# Side-chain swaps in a nanobody against a Nocardia DUF4873 protein

The target was a DUF4873 domain-containing protein from Nocardia, possibly just one domain of it.

Target sequence: MRRHGRPKPHHFDITVAADRHPDHDYTGPAVLDLPGAEYSVLATLTGHLDPIDGRYHWYGRLDPTETTTLPEPTRASAFLVLPGREPAAAHLTERDPWGNLRVTGIGTPPFALEA

Starting nanobody, numbered sequentially rather than by an antibody scheme: QVQLQESGGGLVQAGGSLRLSCAASGSISSRNPMGWYRQAPGKEREFVAGIYSSGISIYADSVKGRFTISRDNAKNTVYLQMNSLKPEDTAVYYCAVPRRGSLYDGRRPGDGYAYWGQGTQVTVSS

In silico complex, binder last:
Amino acid sequence: MRRHGRPKPHHFDITVAADRHPDHDYTGPAVLDLPGAEYSVLATLTGHLDPIDGRYHWYGRLDPTETTTLPEPTRASAFLVLPGREPAAAHLTERDPWGNLRVTGIGTPPFALEA
Amino acid sequence: QVQLQESGGGLVQAGGSLRLSCAASGSISSRNPMGWYRQAPGKEREFVAGIYSSGISIYADSVKGRFTISRDNAKNTVYLQMNSLKPEDTAVYYCAVPRRGSLYDGRRPGDGYAYWGQGTQVTVSS
């Protein structure tokens, strides 16, 4: 029994009761696409349907996969791009002492949801 | 300062294929993203496809499944394989390397957004 699972989206074809799921979490390669720069990252992402606003909220962590340091969060436009998927508008919220970035977004996530 | 040279355009019948190349030189590295845009007569320049240094690629909806972007980082060259061409694909195709904007936000290209090539004409006859 996993009591620690993240909330699942209720607006999608996924049913909570039959959950032998493809995971709505993503761990894998991604690109952080910023004005004038790109960064190869390892993204660990999840999300939930927020019952207050009725929108999907997604979030996670971006780890560097190169020797380059990830940038400090800015208000500049950012996109998170996963292989073979539509880019998602993203907000960078903080950078931890190990150089990882926190990322959030609202709306269609960059990763696939169970159909 | 970056110089981009497109090649591989031409006249082709509908349903045919073409492969475009864009060789980049100057102050560019294998870590720069690269993209293809096109401009048809009477229309604004539009994003076609882009590729990041990792090989992750993105496509406009109108070309998904028909066009494939690839790159050879050793040659600083990006390719656009265009299959199942339609008359609607007729346009001047431009290679670009972003400088001020993101690769994906190519719907807002200005002269300061990217370095641009001179373009290569693709004409698809019905």

The structures and binding effects described here, however plausible, were computed and not measured.

## 1. Y104R

Tyr104, in the nanobody's CDR3, rested on target Phe79 and Pro87, its backbone hydrogen-bonded to target Asp33. Y104R was strongly disfavored by the calculation and gave no reliable pose. A flexible, charged side chain probably made a poor substitute for a ring on this nonpolar patch.

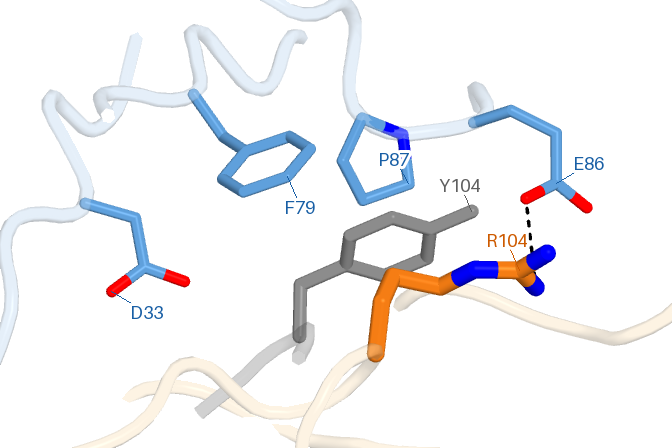
Y104R beside target Asp33, Phe79, Glu86 and Pro87, with the old side chain gray, the new one orange and target residues blue. In every panel, a dashed line is a polar contact in that particular model; the discussion ignores those that don't recur across predictions.

## 2. S57Y + Y104F

S57Y + Y104F enlarged a CDR2 serine that had no consistent target contact and removed the hydroxyl from the ring lying on target Phe79. The variant ranked far lower and could not be placed with confidence. Either swap could have been responsible, so this did not show that the hydroxyl mattered.

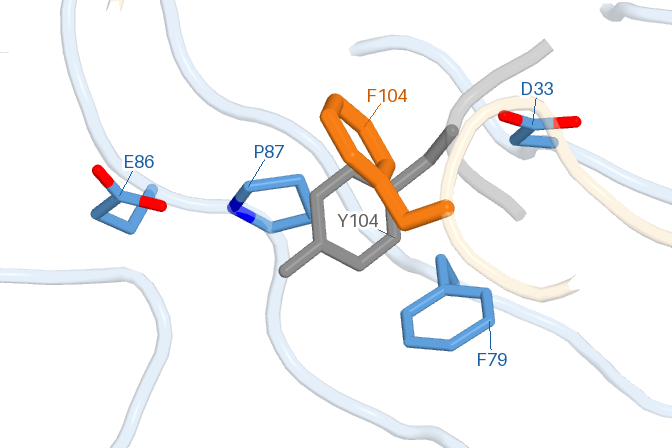
Y104F with target Asp33, Phe79, Glu86 and Pro87.

## 3. R31S

R31S shortened a CDR1 arginine that only grazed target Glu38. The swap was predicted to be tolerated, with essentially no change. Serine made the same marginal contact, suggesting that the position contributed little here. The parent sequence was retained.

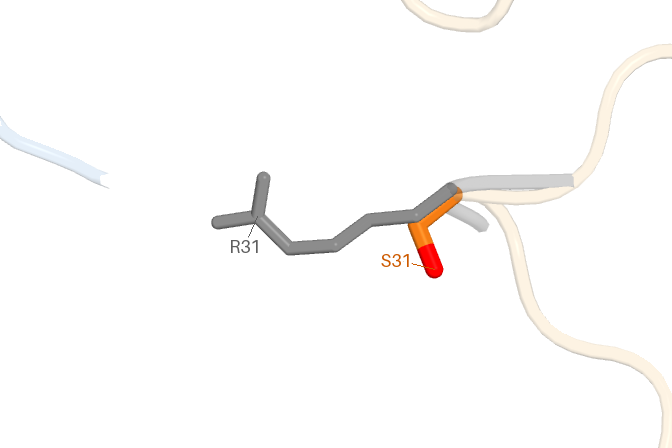
R31S, with the old binder laid onto the new pose and no target residue near enough to draw.

## 4. Y52L + S53Q

Y52L + S53Q changed adjacent CDR2 residues. Tyr52 lay against target Val31, Asp33, Glu38 and Val81 and hydrogen-bonded to Asp33, while Ser53 bonded to Glu38 through both backbone and side chain.

The variant came out behind in the prediction. It adopted a different pose, with Leu52 on target Asp33 and Pro87, and Gln53 hydrogen-bonding to Asp33 and the Ser77 backbone. These contacts apparently did not make up for the original arrangement, though neither swap could be blamed individually.

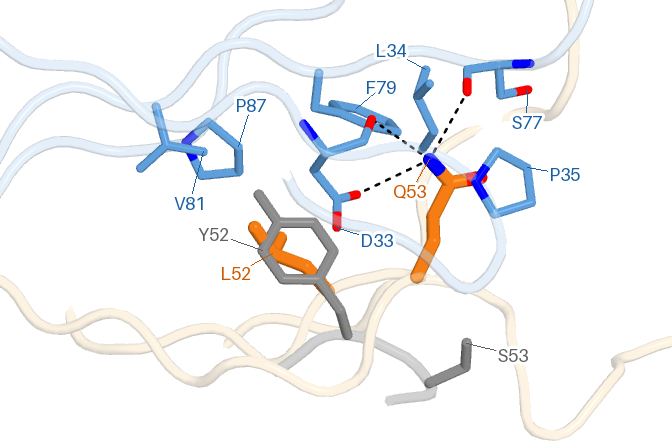
Y52L + S53Q near target Asp33, Ser77, Phe79 and Pro87, with the old binder laid onto the new pose.

## 5. Y104W

Y104W put a larger ring system in place of the tyrosine on target Phe79 and Pro87. It was predicted to improve binding and became the parent sequence.

Trp104 kept those contacts and the backbone bond to target Asp33, and also reached Glu86. The broader indole probably covered the patch better, enough to outweigh the loss of a salt bridge between framework Lys64 and target Glu86.

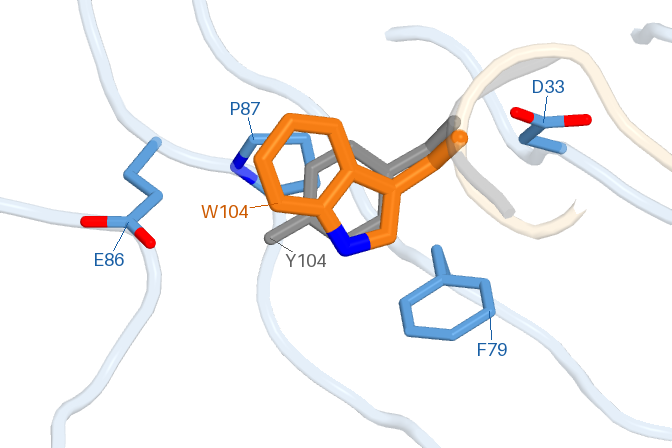
Y104W with target Asp33, Phe79, Glu86 and Pro87.

## 6. S102R

S102R lengthened a CDR3 serine that simply sat against target Asp33. The calculation favored the swap, and it was carried forward.

Arg102 formed a salt bridge with target Asp33, hydrogen-bonded to the backbones of Asp33 and Ser77, and lay along Pro35, Ser77 and Phe79. Arginine seemed well matched to this site, with a long stem for packing and a charged tip bearing several donors. In exchange, Gly101 lost its backbone bond to target Gly36, and Trp104 lost its bond to Asp33 and its contact with Glu86.

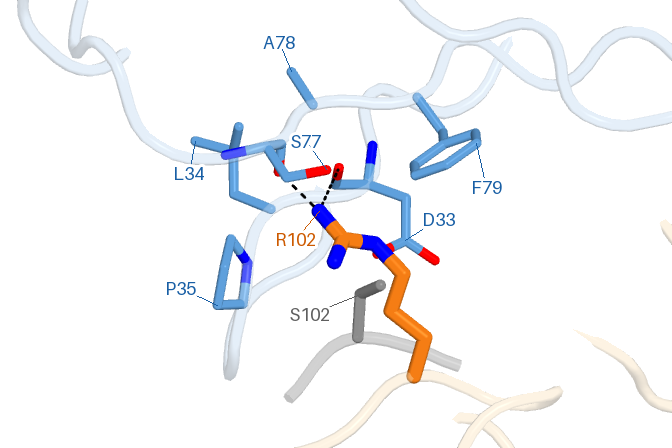
S102R among target Asp33, Pro35, Ser77 and Phe79.

## 7. W104M

W104M replaced the indole on target Phe79 and Pro87 with a flexible nonpolar chain. The variant ranked lower than the parent sequence.

Met104 touched only Pro87, and Arg102 lost its salt bridge and backbone bond to target Asp33, although Gly101 and Leu103 regained backbone bonds to the target. Hydrophobicity alone appeared insufficient; the broad ring may also have helped position the loop.

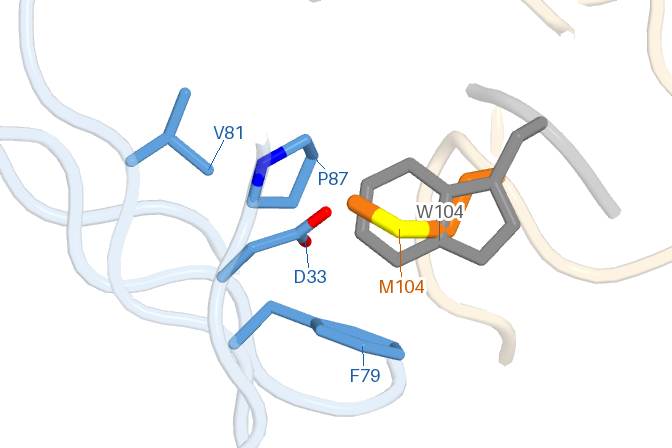
W104M with target Asp33, Phe79, Val81 and Pro87.

## 8. W104R

W104R brought arginine to the same target Phe79 and Pro87 patch, now with Arg102 nearby. It was predicted to be severely damaging, and no dependable pose emerged. As in the first variant, charge seemed unable to replace aromatic packing.

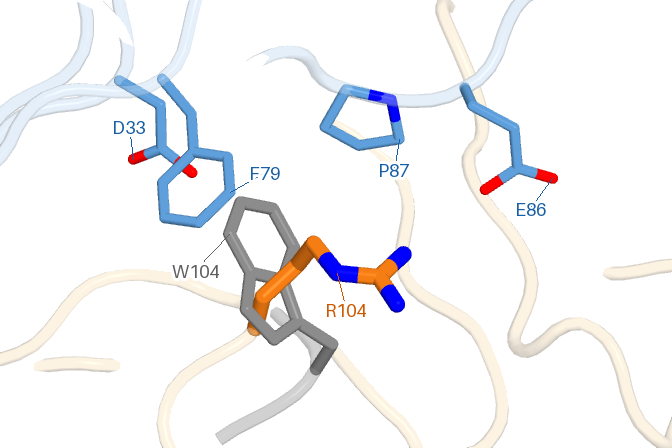
W104R beside target Asp33, Phe79, Glu86 and Pro87.

## 9. S53G + R102K

S53G + R102K removed the hydroxyl bonded to target Glu38 and put lysine in place of the arginine bridging Asp33 and Ser77. The pair came out far behind in the prediction, with its placement uncertain. Lysine keeps the charge but lacks arginine's spread of donors, and glycine could have loosened CDR2. The two effects could not be separated.

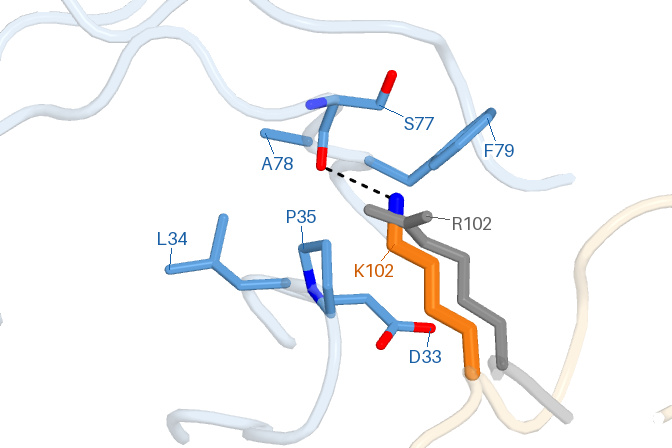
R102K with target Asp33, Pro35, Ser77 and Phe79.

## 10. S53D

S53D placed a carboxylate where serine hydrogen-bonded to target Glu38. The swap was predicted to impair binding greatly, and the model settled on no trustworthy pose. Trading a donor for a negative charge next to a glutamate was the likely cause.

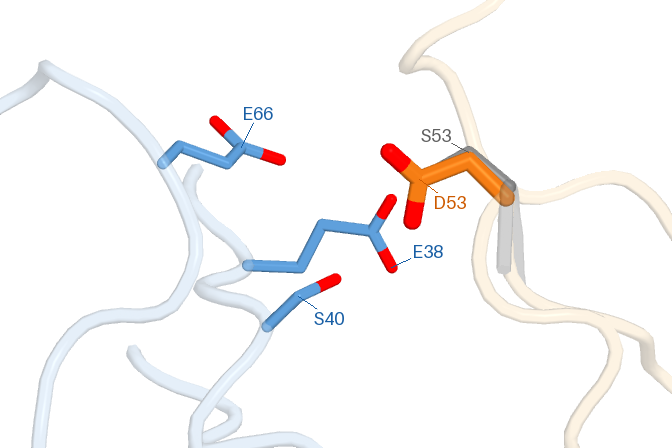
S53D near target Glu38, Ser40 and Glu66, with the variant laid onto the earlier design's pose.

## 11. P33G + S54N

P33G + S54N altered two residues that by now made only glancing contact: CDR1 Pro33 with target Glu38, and CDR2 Ser54 with target Val31 and Ser40. The variant ranked far higher and became the parent sequence.

Gly33 made a backbone hydrogen bond to target Glu38, plausibly using the amide hydrogen that proline lacks. Asn54 reached target Ser40 and the Ala30 backbone, hydrogen-bonding to both, and Gly101 recovered its bond to target Gly36. Both swaps added polar contacts, but neither was tested alone.

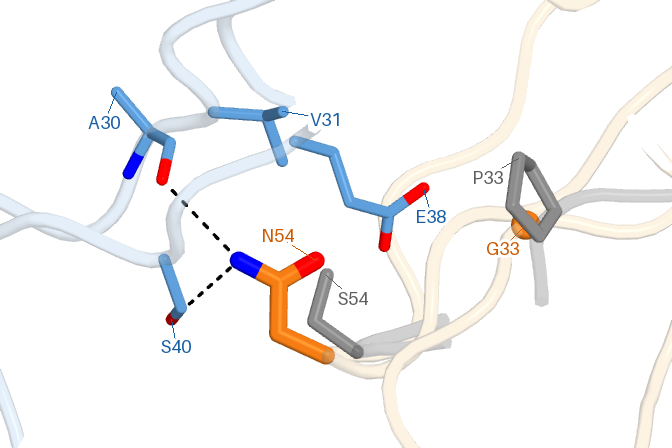
P33G + S54N with target Ala30, Val31, Glu38 and Ser40.

## 12. R102N

R102N substituted a short, neutral amide for the arginine spanning target Asp33, Pro35, Ser77 and Phe79. The calculation disfavored it.

Asn102 still hydrogen-bonded to Asp33 and touched Phe79, but had no salt bridge and missed Pro35 and Ser77. The nanobody's Arg100 also lost a backbone bond to target Gly36. Hydrogen bonding apparently supplied only part of what arginine offered.

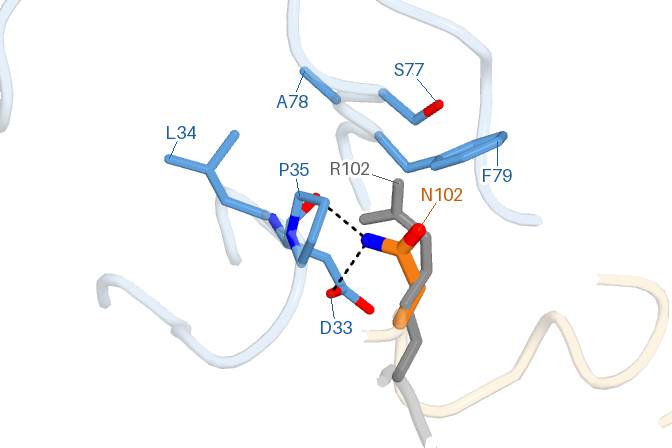
R102N among target Asp33, Pro35, Ser77 and Phe79.

## 13. R102L

R102L put a purely nonpolar side chain in place of the salt-bridge partner of target Asp33. This variant ranked far lower.

The pose shifted, leaving Leu102 against target Val31. Framework-adjacent Ile58 in CDR2 lost target Pro87, and Arg100 lost its bond to Gly36. Unlike asparagine, leucine could offer the aspartate no side-chain hydrogen bond, which may explain the larger setback.

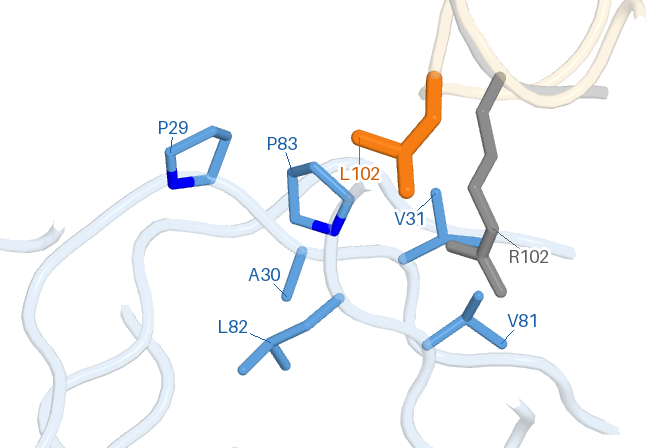
R102L near target Ala30, Val31, Val81 and Pro83, with the old binder laid onto the new pose.

## 14. G101R + R102S

G101R + R102S effectively moved the arginine one place earlier in CDR3. Gly101 had bonded backbone to backbone with target Gly36, while Arg102 held Asp33 and Ser77. The change was predicted to be highly damaging.

Arg101 kept the Gly36 bond but gained no salt bridge, and Ser102 merely rested on target Asp33 and Leu34. The pose moved, breaking the Arg100 bond to Gly36 and a Lys64 salt bridge to target Glu86 that the parent sequence had recovered. Placement of the charge seemed important, although losing the glycine may also have contributed.

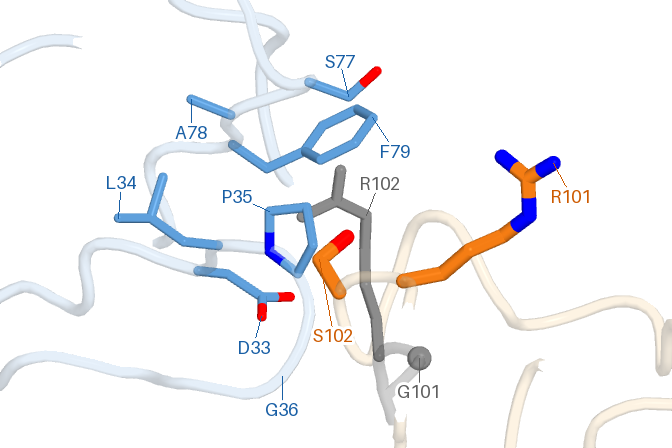
G101R + R102S with target Asp33, Leu34, Gly36 and Ser77.

## 15. N32D

N32D added a negative charge to a CDR1 residue that just brushed target Glu38. The variant came out far behind in the prediction.

Asp32 made no stable target contact, the pose shifted, and both Arg100 and Gly101 lost their bonds to target Gly36. Repulsion from Glu38 could explain how so peripheral a residue disturbed so much.

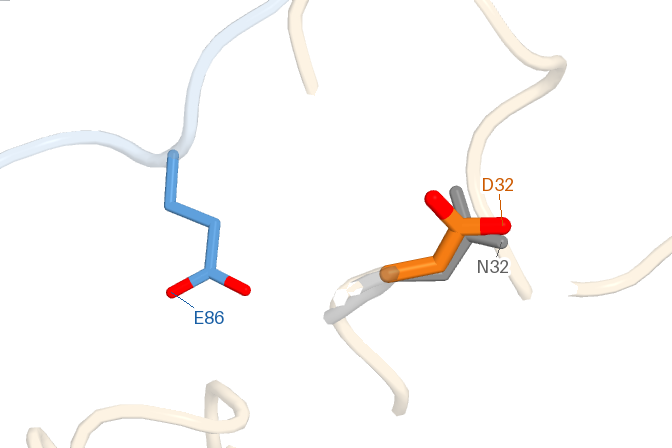
N32D and target Glu86, with the old binder laid onto the new pose.

## 16. Y52E

Y52E replaced the CDR2 ring that touched target Val31, Asp33, Glu38 and Val81 and hydrogen-bonded to Asp33. The calculation strongly disfavored it and produced no convincing pose. Glutamate presumably gave up the packing while putting a negative charge between two acids.

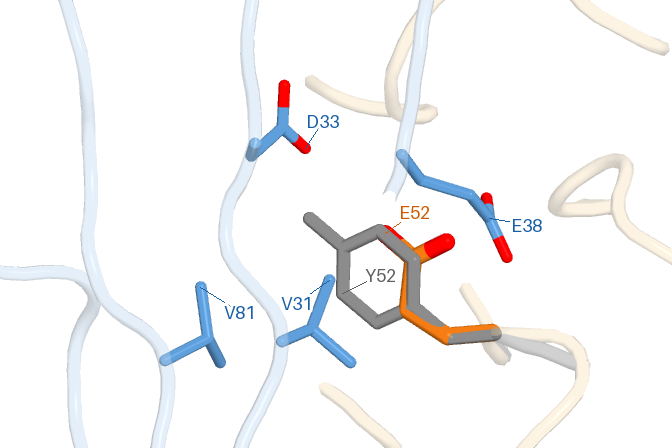
Y52E beside target Val31, Asp33, Glu38 and Val81, with the variant laid onto the earlier design's pose.

## 17. N32I

N32I placed a branched, nonpolar residue where asparagine skimmed target Glu38. The variant ranked about level with the parent sequence, which was retained. Ile32 made equally little contact, suggesting that the earlier trouble with aspartate came from its charge rather than from losing asparagine.

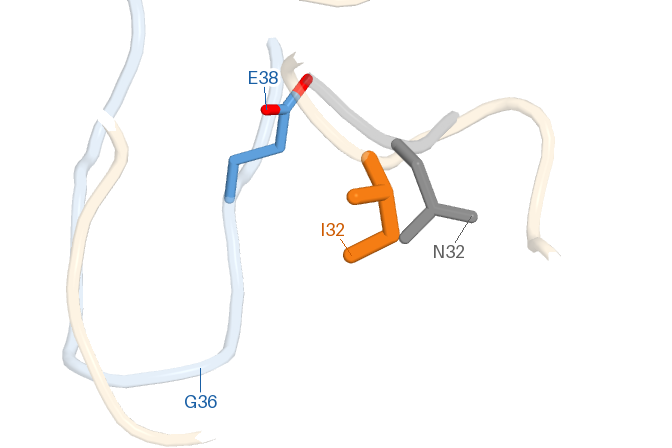
N32I with target Gly36 and Glu38.

## What the target wants from a binder

The best design came from variant 11 and carried P33G + S54N + S102R + Y104W. It ranked far higher than the start, with a confidently predicted interface.

Final sequence: QVQLQESGGGLVQAGGSLRLSCAASGSISSRNGMGWYRQAPGKEREFVAGIYSNGISIYADSVKGRFTISRDNAKNTVYLQMNSLKPEDTAVYYCAVPRRGRLWDGRRPGDGYAYWGQGTQVTVSS

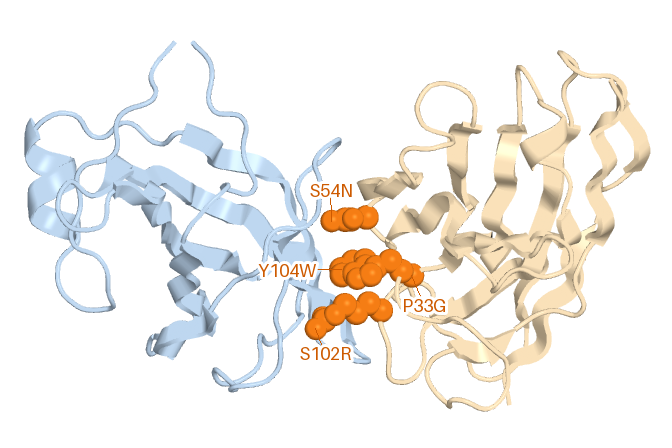
The final complex, with the target pale blue, the binder pale orange and side chains that differ from the start as orange spheres.

In CDR3, the predictions favored a large aromatic at 104, with tryptophan the best tried, to cover target Phe79 and Pro87. They favored arginine at 102, pairing with target Asp33 and reaching the Ser77 backbone, while the backbones of Arg100 and Gly101 held target Gly36.

In CDR2, they favored keeping Tyr52, which combined packing on target Val31 and Val81 with a hydrogen bond to Asp33. Gly33 in CDR1 and Asn54 were favored as a pair, offering hydrogen bonds to target Glu38, Ser40 and Ala30. Ile56 and Ile58 added nonpolar contacts around target Pro83 and Pro87 but were never varied. Positions 31 and 32 each tolerated a neutral swap, although Arg31 was tested before the final design, in which it formed a salt bridge with target Glu66.

The predictions argued against acidic residues at binder positions 32, 52 and 53, near target Asp33 or Glu38. They also disfavored arginine or methionine at 104, and shorter or nonpolar side chains at 102.